Engineer: How does a small helical binder grip strands and loops where lysines and arginines sit among exposed backbone and greasy side chains? That is the problem posed by this site on a DUF1508 domain-containing protein from Lacinutrix.

The target sequence: MAVYEIYIPKRGEFRVLLKINSEITFVSQAYASKVESLEAIRQLRNYSDDVAAYKKKKLKCGSWCFEVLKPFNKAFLGRSSTYIDEASVSKKIIEMKTLAPKAKLKSEALVLS

The starting minibinder: MIDYDKVIEEISKEVDKKYGEDGAIMSREAKYFLKKAAKKSEEKFKAVLEVFKEVLERPELAFLVLDVADEDDAVDKLIEKFEEWKAQ

The predicted pose of the binder on its target:
Amino acid sequence: MAVYEIYIPKRGEFRVLLKINSEITFVSQAYASKVESLEAIRQLRNYSDDVAAYKKKKLKCGSWCFEVLKPFNKAFLGRSSTYIDEASVSKKIIEMKTLAPKAKLKSEALVLS
Amino acid sequence: MIDYDKVIEEISKEVDKKYGEDGAIMSREAKYFLKKAAKKSEEKFKAVLEVFKEVLERPELAFLVLDVADEDDAVDKLIEKFEEWKAQ
Repeated sequence: MAVYEIYIPKRGEFRVLLKINSEITFVSQAYASKVESLEAIRQLRNYSDDVAAYKKKKLKCGSWCFEVLKPFNKAFLGRSSTYIDEASVSKKIIEMKTLAPKAKLKSEALVLS
Repeated sequence: MIDYDKVIEEISKEVDKKYGEDGAIMSREAKYFLKKAAKKSEEKFKAVLEVFKEVLERPELAFLVLDVADEDDAVDKLIEKFEEWKAQ
């Protein structure tokens, strides 16, 4: 089950989290307002079903992650958690691509059909 | 006198236990940052260690590490972001 949450790590900073099975899969860039973070959720729902939105990346520490970008202009939306290898990232991209387009925002009652 | 290798292995085991394959932070990140911080100073090592102890308690703080993971001067930036978080 996948759910969006708006997290406020400090005053004036808003982040969108996507949790799949209660684990954080995606963290957005920082937004200055709740309105911007809500727009980010709308964009994630629109773009996350497109494989072109995802870019695999190997970090300097040797772990792997993926970035999520708007397909047209490559504007950064956020980054995944870290994983041990590229195959794990590929699996998580498929999971996010499948679940994120229809994930609900935490404050709503979830009705899965 | 801090035994850096021992402390690094201890925290790495805790991260692996908590995060495993699906965790937000892998022991690779902890080892990477702590080893780099130790080369800079004992003060910076202790600051980075505190970051990872907080991430173990609050996994949503993993974004502090992820935001700087690819940067050249990541240790100092991590400490700065953590101090900003604490100051709120």

Analyst: It has to satisfy charges and hydrogen-bonding groups while covering the nonpolar patches between them. Every structure and outcome here is computed, not measured. Each trial is compared with the working design, the best so far.

Engineer: Could Y32E/E84D give the binder a tighter hold on the target?

Analyst: No, a looser hold is predicted. The binder's Y32, in helix 2, lies against the target's K60 and C61, and its E84, in helix 5, pairs with target K10. One replacement removes a ring and the other shortens an acid. The variant cannot be placed reliably, and either could be responsible.

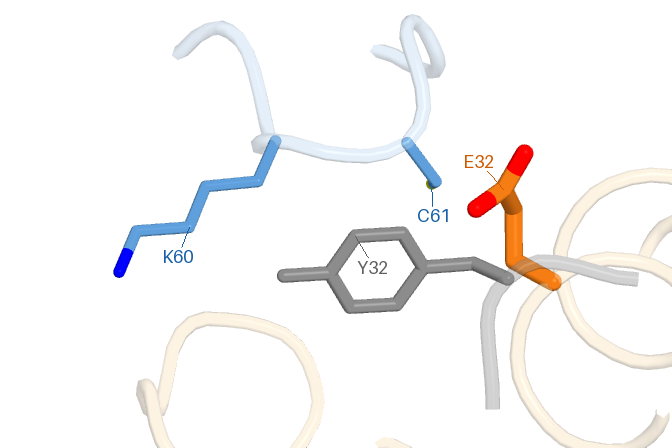
Y32E beside target K60 and C61, with the old side chain gray, the new one orange and target residues blue. Only one of the repeated predictions is pictured each time, with dashes for its possible hydrogen bonds; the text goes by what most predictions agree on, which may be fewer bonds.

Engineer: Characterise the effect of M26W/Y32R on binding.

Analyst: Very unfavourable: predicted binding suffers badly. The binder's loop residue M26 rests on target T82 and I84. Tryptophan might crowd that spot, and arginine at 32 would bring positive charge near target K60, but without a trustworthy pose both ideas are conjecture.

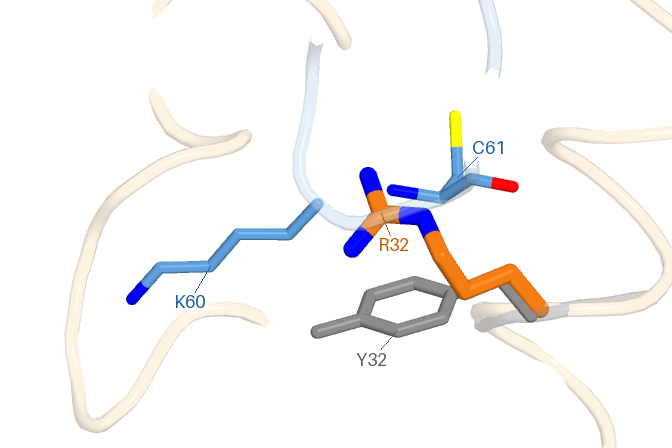
Y32R near target K60 and C61, with the variant laid onto the earlier pose.

Engineer: Verdict on P59I?

Analyst: Strongly detrimental, by prediction. The binder's P59, in helix 4, only grazes target I24, so its contacts don't explain the loss. Proline may shape the beginning of that helix, though the variant's placement is too uncertain to tell.

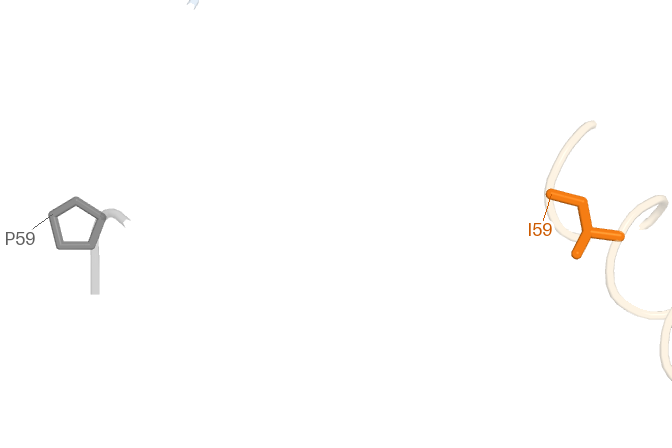
P59I, with the variant laid onto the earlier pose and no target residue close enough to draw.

Engineer: Is binding better after Y32I, or not?

Analyst: It's predicted to be worse, again with no dependable pose. This isolates binder position 32. Isoleucine is hydrophobic, so greasiness alone seems insufficient; tyrosine's flat ring and longer reach may suit target K60 and C61 better. The starting binder remains the working design.

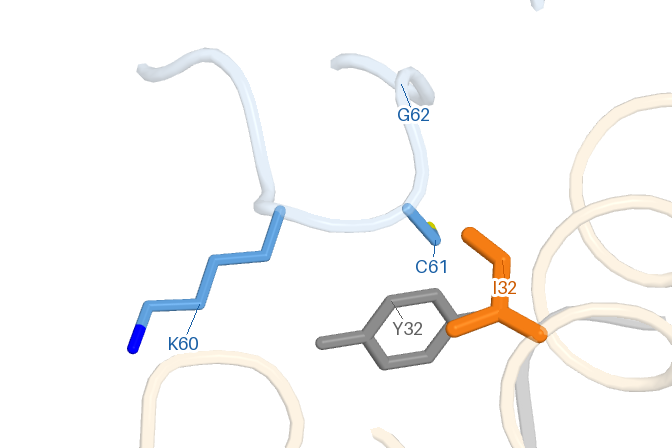
Y32I near target K60, C61 and G62, with the variant laid onto the earlier pose.

Engineer: Does Y19K/E29P improve binding, or is it a liability?

Analyst: It improves predicted binding greatly, and becomes the working design. Binder position 19, in helix 1, has no consistent contact before or after. In helix 2, proline gives up E29's hydrogen bonds to target S63 and T82 but still touches C61. Meanwhile the binder's D22 gains a salt bridge to target K91, and its A24 gains a backbone hydrogen bond to E23 and contact with Y83. Proline may reposition the preceding loop, but neither replacement can take sole credit.

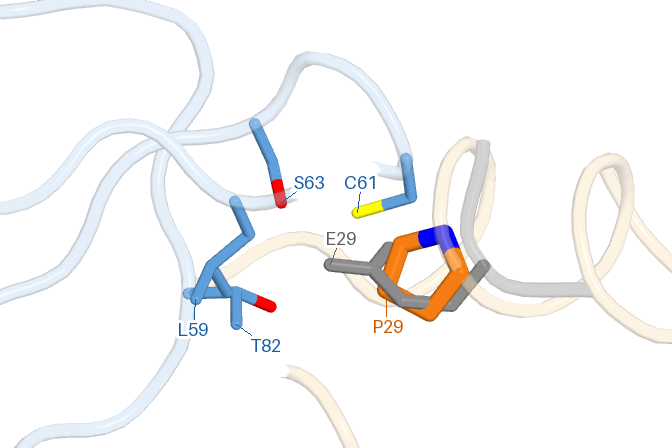
E29P with target L59, C61, S63 and T82.

Engineer: Is L61V likely to strengthen binding?

Analyst: No, it is probably neutral in the model. The binder's L61, in helix 4, just brushes target Y7, and the smaller valine loses that touch. Binder W85 gains a hydrogen bond to Y7 without evident benefit, and the leucine stays.

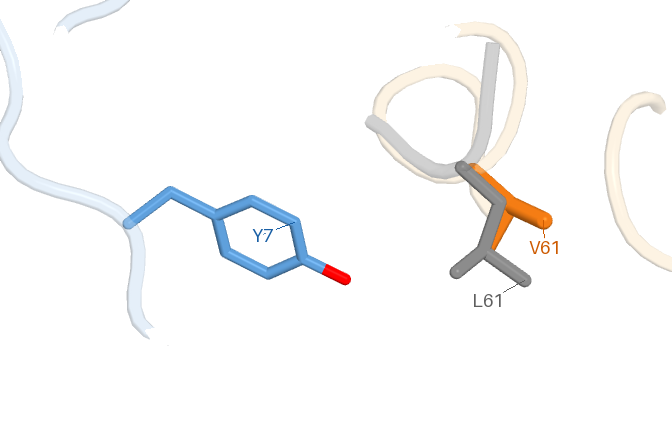
L61V beside target Y7.

Engineer: Could Y32F/F63Y give a tighter hold?

Analyst: No, the modelled hold is looser. One binder ring loses a hydroxyl and another gains one. Position 32 still meets target K60 and C61, and position 63, in helix 4, still meets Y7, P9 and R15. The unchanged contacts leave the decline unexplained.

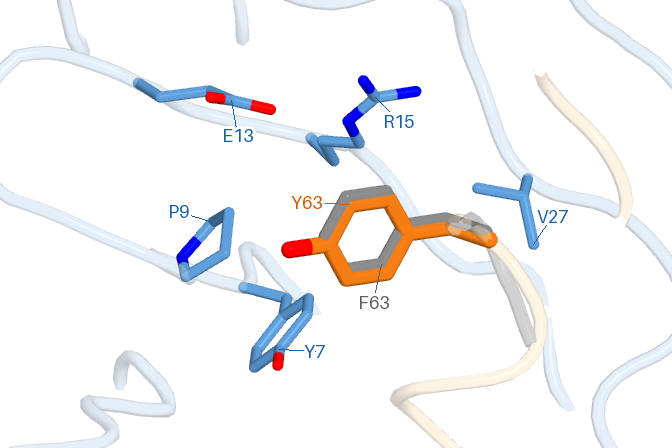
F63Y among target Y7, P9, E13, R15 and V27.

Engineer: How would you characterise E60H?

Analyst: Unfavourable: computed binding suffers. The binder's E60, in helix 4, leans on target Y7. Histidine keeps that contact, hydrogen-bonds to Y7 and the S113 backbone, and reaches L112. Yet across the interface, binder D22 loses target K91, and binder A24 loses Y83. Local gains may come at the price of a poorer overall fit.

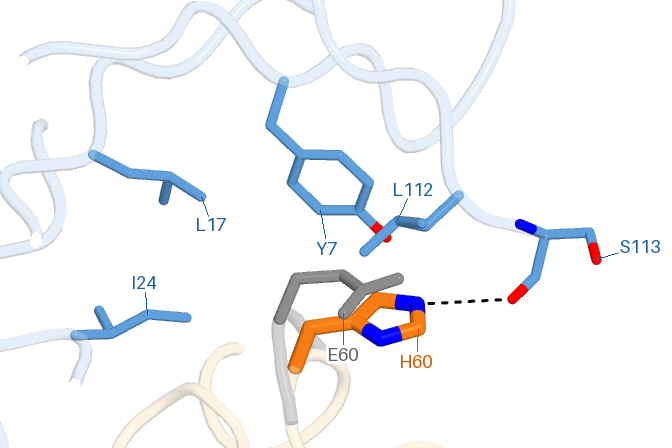
E60H with target Y7, L17, I24, L112 and S113.

Engineer: Your verdict on D22Y/F63Y?

Analyst: Heavily detrimental in the prediction. Tyrosine at binder position 22, in helix 1, cannot form the salt bridge to target K91 and merely skims I24. Binder A24 also loses target E23 and Y83. Since Y63 keeps phenylalanine's partners, suspicion falls on the lost aspartate, though it isn't isolated.

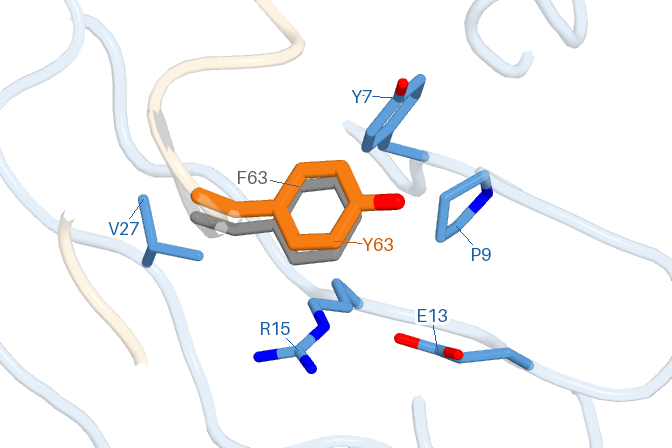
F63Y with target Y7, P9, E13, R15 and V27.

Engineer: Is binding better after R28K/F63Y?

Analyst: Better, yes, as predicted, and both enter the working design. The binder's R28, in helix 2, hydrogen-bonds to the backbone of target G62 and I84. Lysine retains the G62 bond and lies against G62, S63 and I84, while Y63 keeps the same partners. The slimmer cation may fit more comfortably, but F63Y is never tested alone, so the gain belongs to the pair.

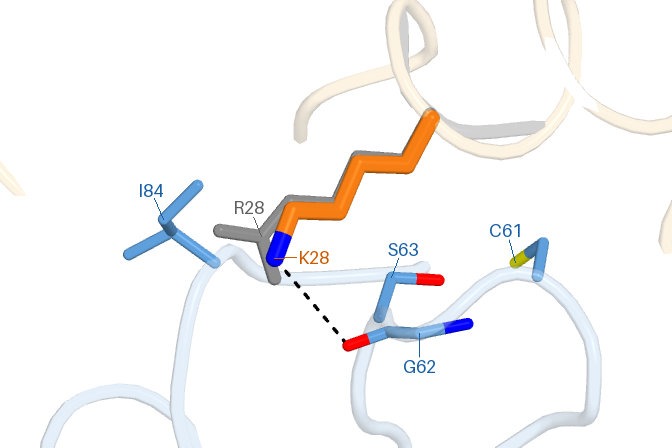
R28K with target C61, G62, S63 and I84.

Engineer: Is K28H/P59Y an improvement or a liability?

Analyst: A predicted liability. Histidine at binder position 28 touches target C61, S63 and I84 but loses the G62 backbone bond, perhaps because it is shorter and mostly uncharged. Tyrosine at 59 settles against target I24, while binder D70 comes near the like-charged target E67. Either replacement could contribute.

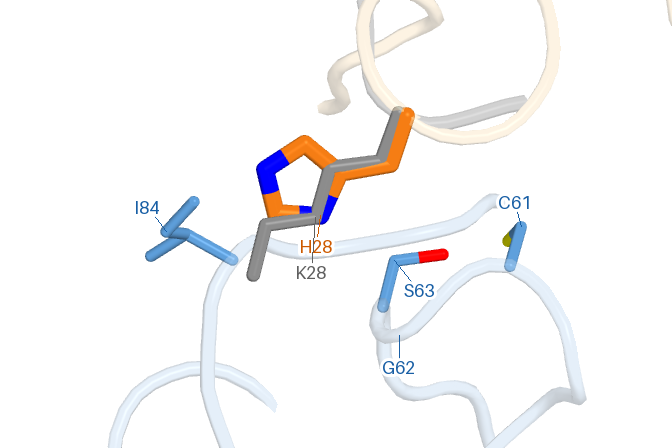
K28H with target C61, G62, S63 and I84.

Engineer: Is K28H/D67Y likely to strengthen binding?

Analyst: No, it is expected to weaken it. The binder's H28 again misses target G62, touching only S63. In helix 4, D67's salt bridge to target R15 gives way to tyrosine contacts with V27, F76 and R79 and hydrogen bonds to nearby backbone. These apparently don't make up for the lost polar anchors.

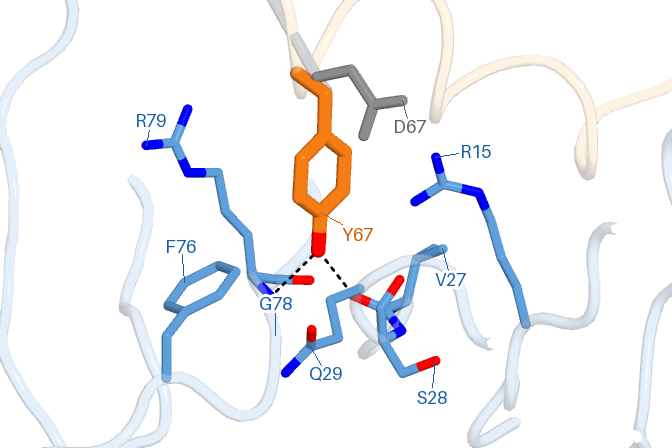
D67Y with target R15, V27, S28, Q29, F76, G78 and R79.

Engineer: Could D22Y/S41G tighten the hold?

Analyst: No, the predicted hold is much looser. Binder loop position 41 makes no lasting contact as serine or glycine. Y22 again forfeits target K91, and the neighbouring loop loses its links to target E23, Y83 and the T82 backbone. The repetition points toward D22Y, although glycine could also loosen the fold.

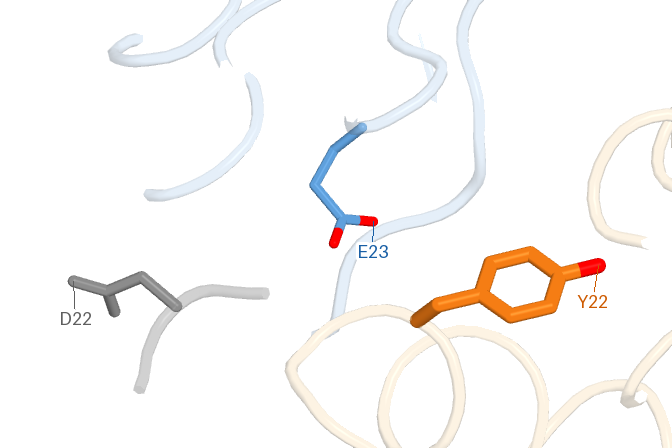
D22Y near target E23, with the old binder laid onto the new pose.

Engineer: Characterise the effect of A24L/K28L.

Analyst: Very unfavourable: modelled binding drops sharply. The binder's small A24 sits against target Y83 and bonds through its backbone to E23; leucine keeps neither contact, perhaps for lack of room. Leucine at 28 has no side-chain donor for the target's G62 backbone and retains only S63. Added hydrophobic bulk here yields less contact.

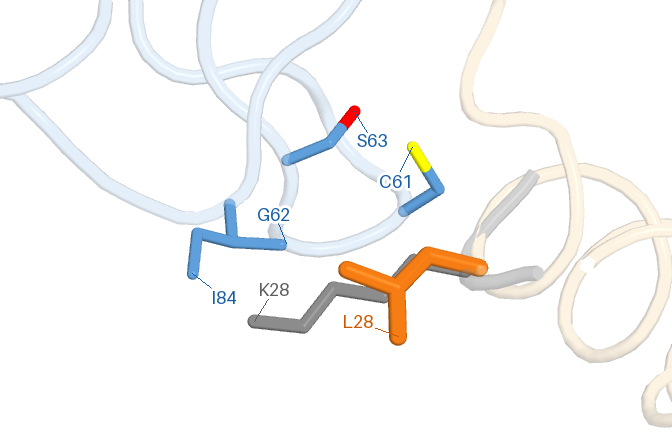
K28L with target C61, G62, S63 and I84.

Engineer: Verdict on D22M/D72E?

Analyst: Strongly detrimental, the prediction says. Methionine at binder position 22 gives up target K91, and the binder's loop residue 72 loses its salt bridge to target K60 despite staying acidic. Reach may therefore matter as well as charge. Backbone links to target E23, T82 and G62 also go, and the blame can't be divided.

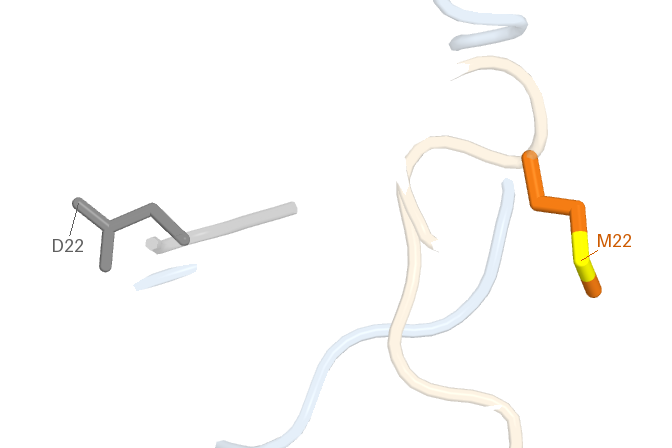
D22M, with the old binder laid onto the new pose and no target residue close enough to draw.

Engineer: Is binding better after M26D, or not?

Analyst: Predicted to be better, yes, and it joins the working design. By now the binder's M26 hardly reaches target T82. Aspartate hydrogen-bonds to S63 and T82, the hydroxyl-bearing residues once engaged by binder E29, and touches I84. The binder's K19 now pairs with target E23, bonds to the T82 backbone and rests on Y83, as binder A24 releases E23 and Y83. A short hydrogen-bond acceptor seems to suit this spot.

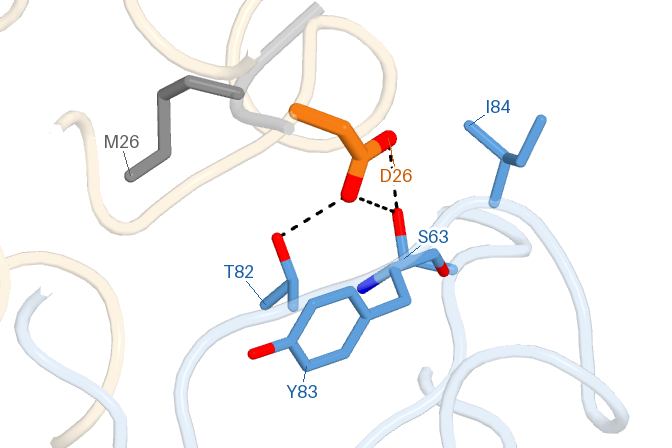
M26D with target S63, T82, Y83 and I84.

Engineer: Does K31R/A69I help binding, or hurt it?

Analyst: Neither; it's computed to be neutral and isn't kept. Binder position 31, in helix 2, makes no regular target contact with either side chain. In a binder loop, A69 touches target L59, and isoleucine extends that to C61 without a detectable advantage.

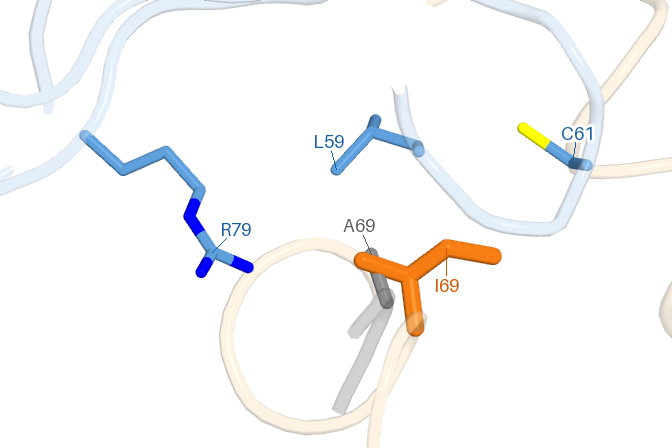
A69I with target L59, C61 and R79.

Engineer: Is R58N/A69I likely to strengthen binding?

Analyst: No, it is probably neutral by prediction, so the working design stands. Asparagine at binder loop position 58 reaches target L112, where arginine had no stable partner, and I69 again spans target L59 and C61. Position 69 appears to tolerate extra bulk without rewarding it.

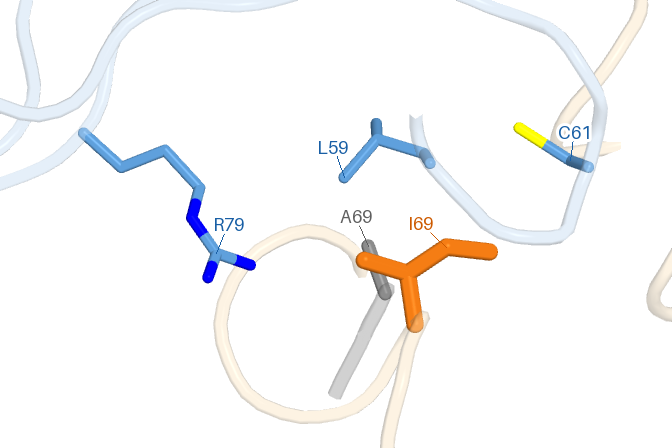
A69I beside target L59, C61 and R79.

Engineer: Which design comes out best overall?

Analyst: The one carrying Y19K/M26D/R28K/E29P/F63Y. It has a confidently modelled interface and is predicted to bind far better than the start.

Its sequence: MIDYDKVIEEISKEVDKKKGEDGAIDSKPAKYFLKKAAKKSEEKFKAVLEVFKEVLERPELAYLVLDVADEDDAVDKLIEKFEEWKAQ

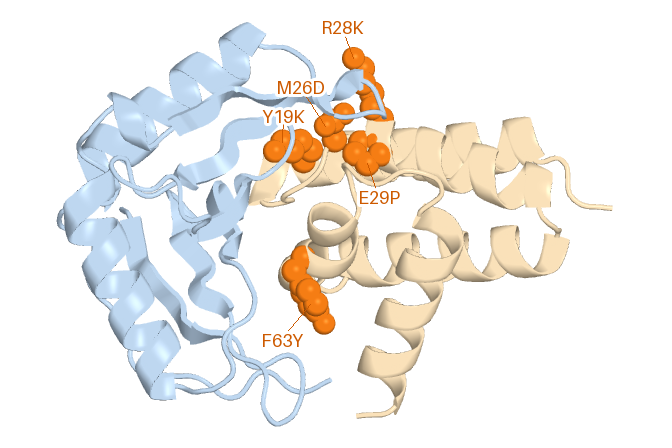
The whole final complex, with the target pale blue, the binder pale orange and side chains that differ from the start as orange spheres.

Engineer: So what does this target want from a binder?

Analyst: The predictions favor a close polar fit around the target's G62, S63 and T82 to I84. On the binder, that means a short acid at 26 and a long, positively charged donor at 28, which ends up bonding to the target's I84 backbone. Proline at 29 rests on target C61 and lysine at 19 pairs with E23, though those replacements are only tested together. Rings cover the exposed patches: binder Y32 over target K60 and C61, Y63 over Y7, P9 and R15, and W85 over P9. Binder acids D67, D70, D72 and E84 meet target R15, K57, K60 and K10, respectively.

The predictions argue against replacing the binder's Y32, P59 or E60 with the alternatives tried. Less directly, since the replacements come in pairs, they discourage leucine at 24, histidine or leucine at 28, and disturbing the salt-bridging acids. They also favor keeping D22, although its bridge is absent from the final interface. Extra contacts alone are a poor guide: the modelled fit tends to suffer when the binder's stretch from 22 to 28 loses polar links without gaining others.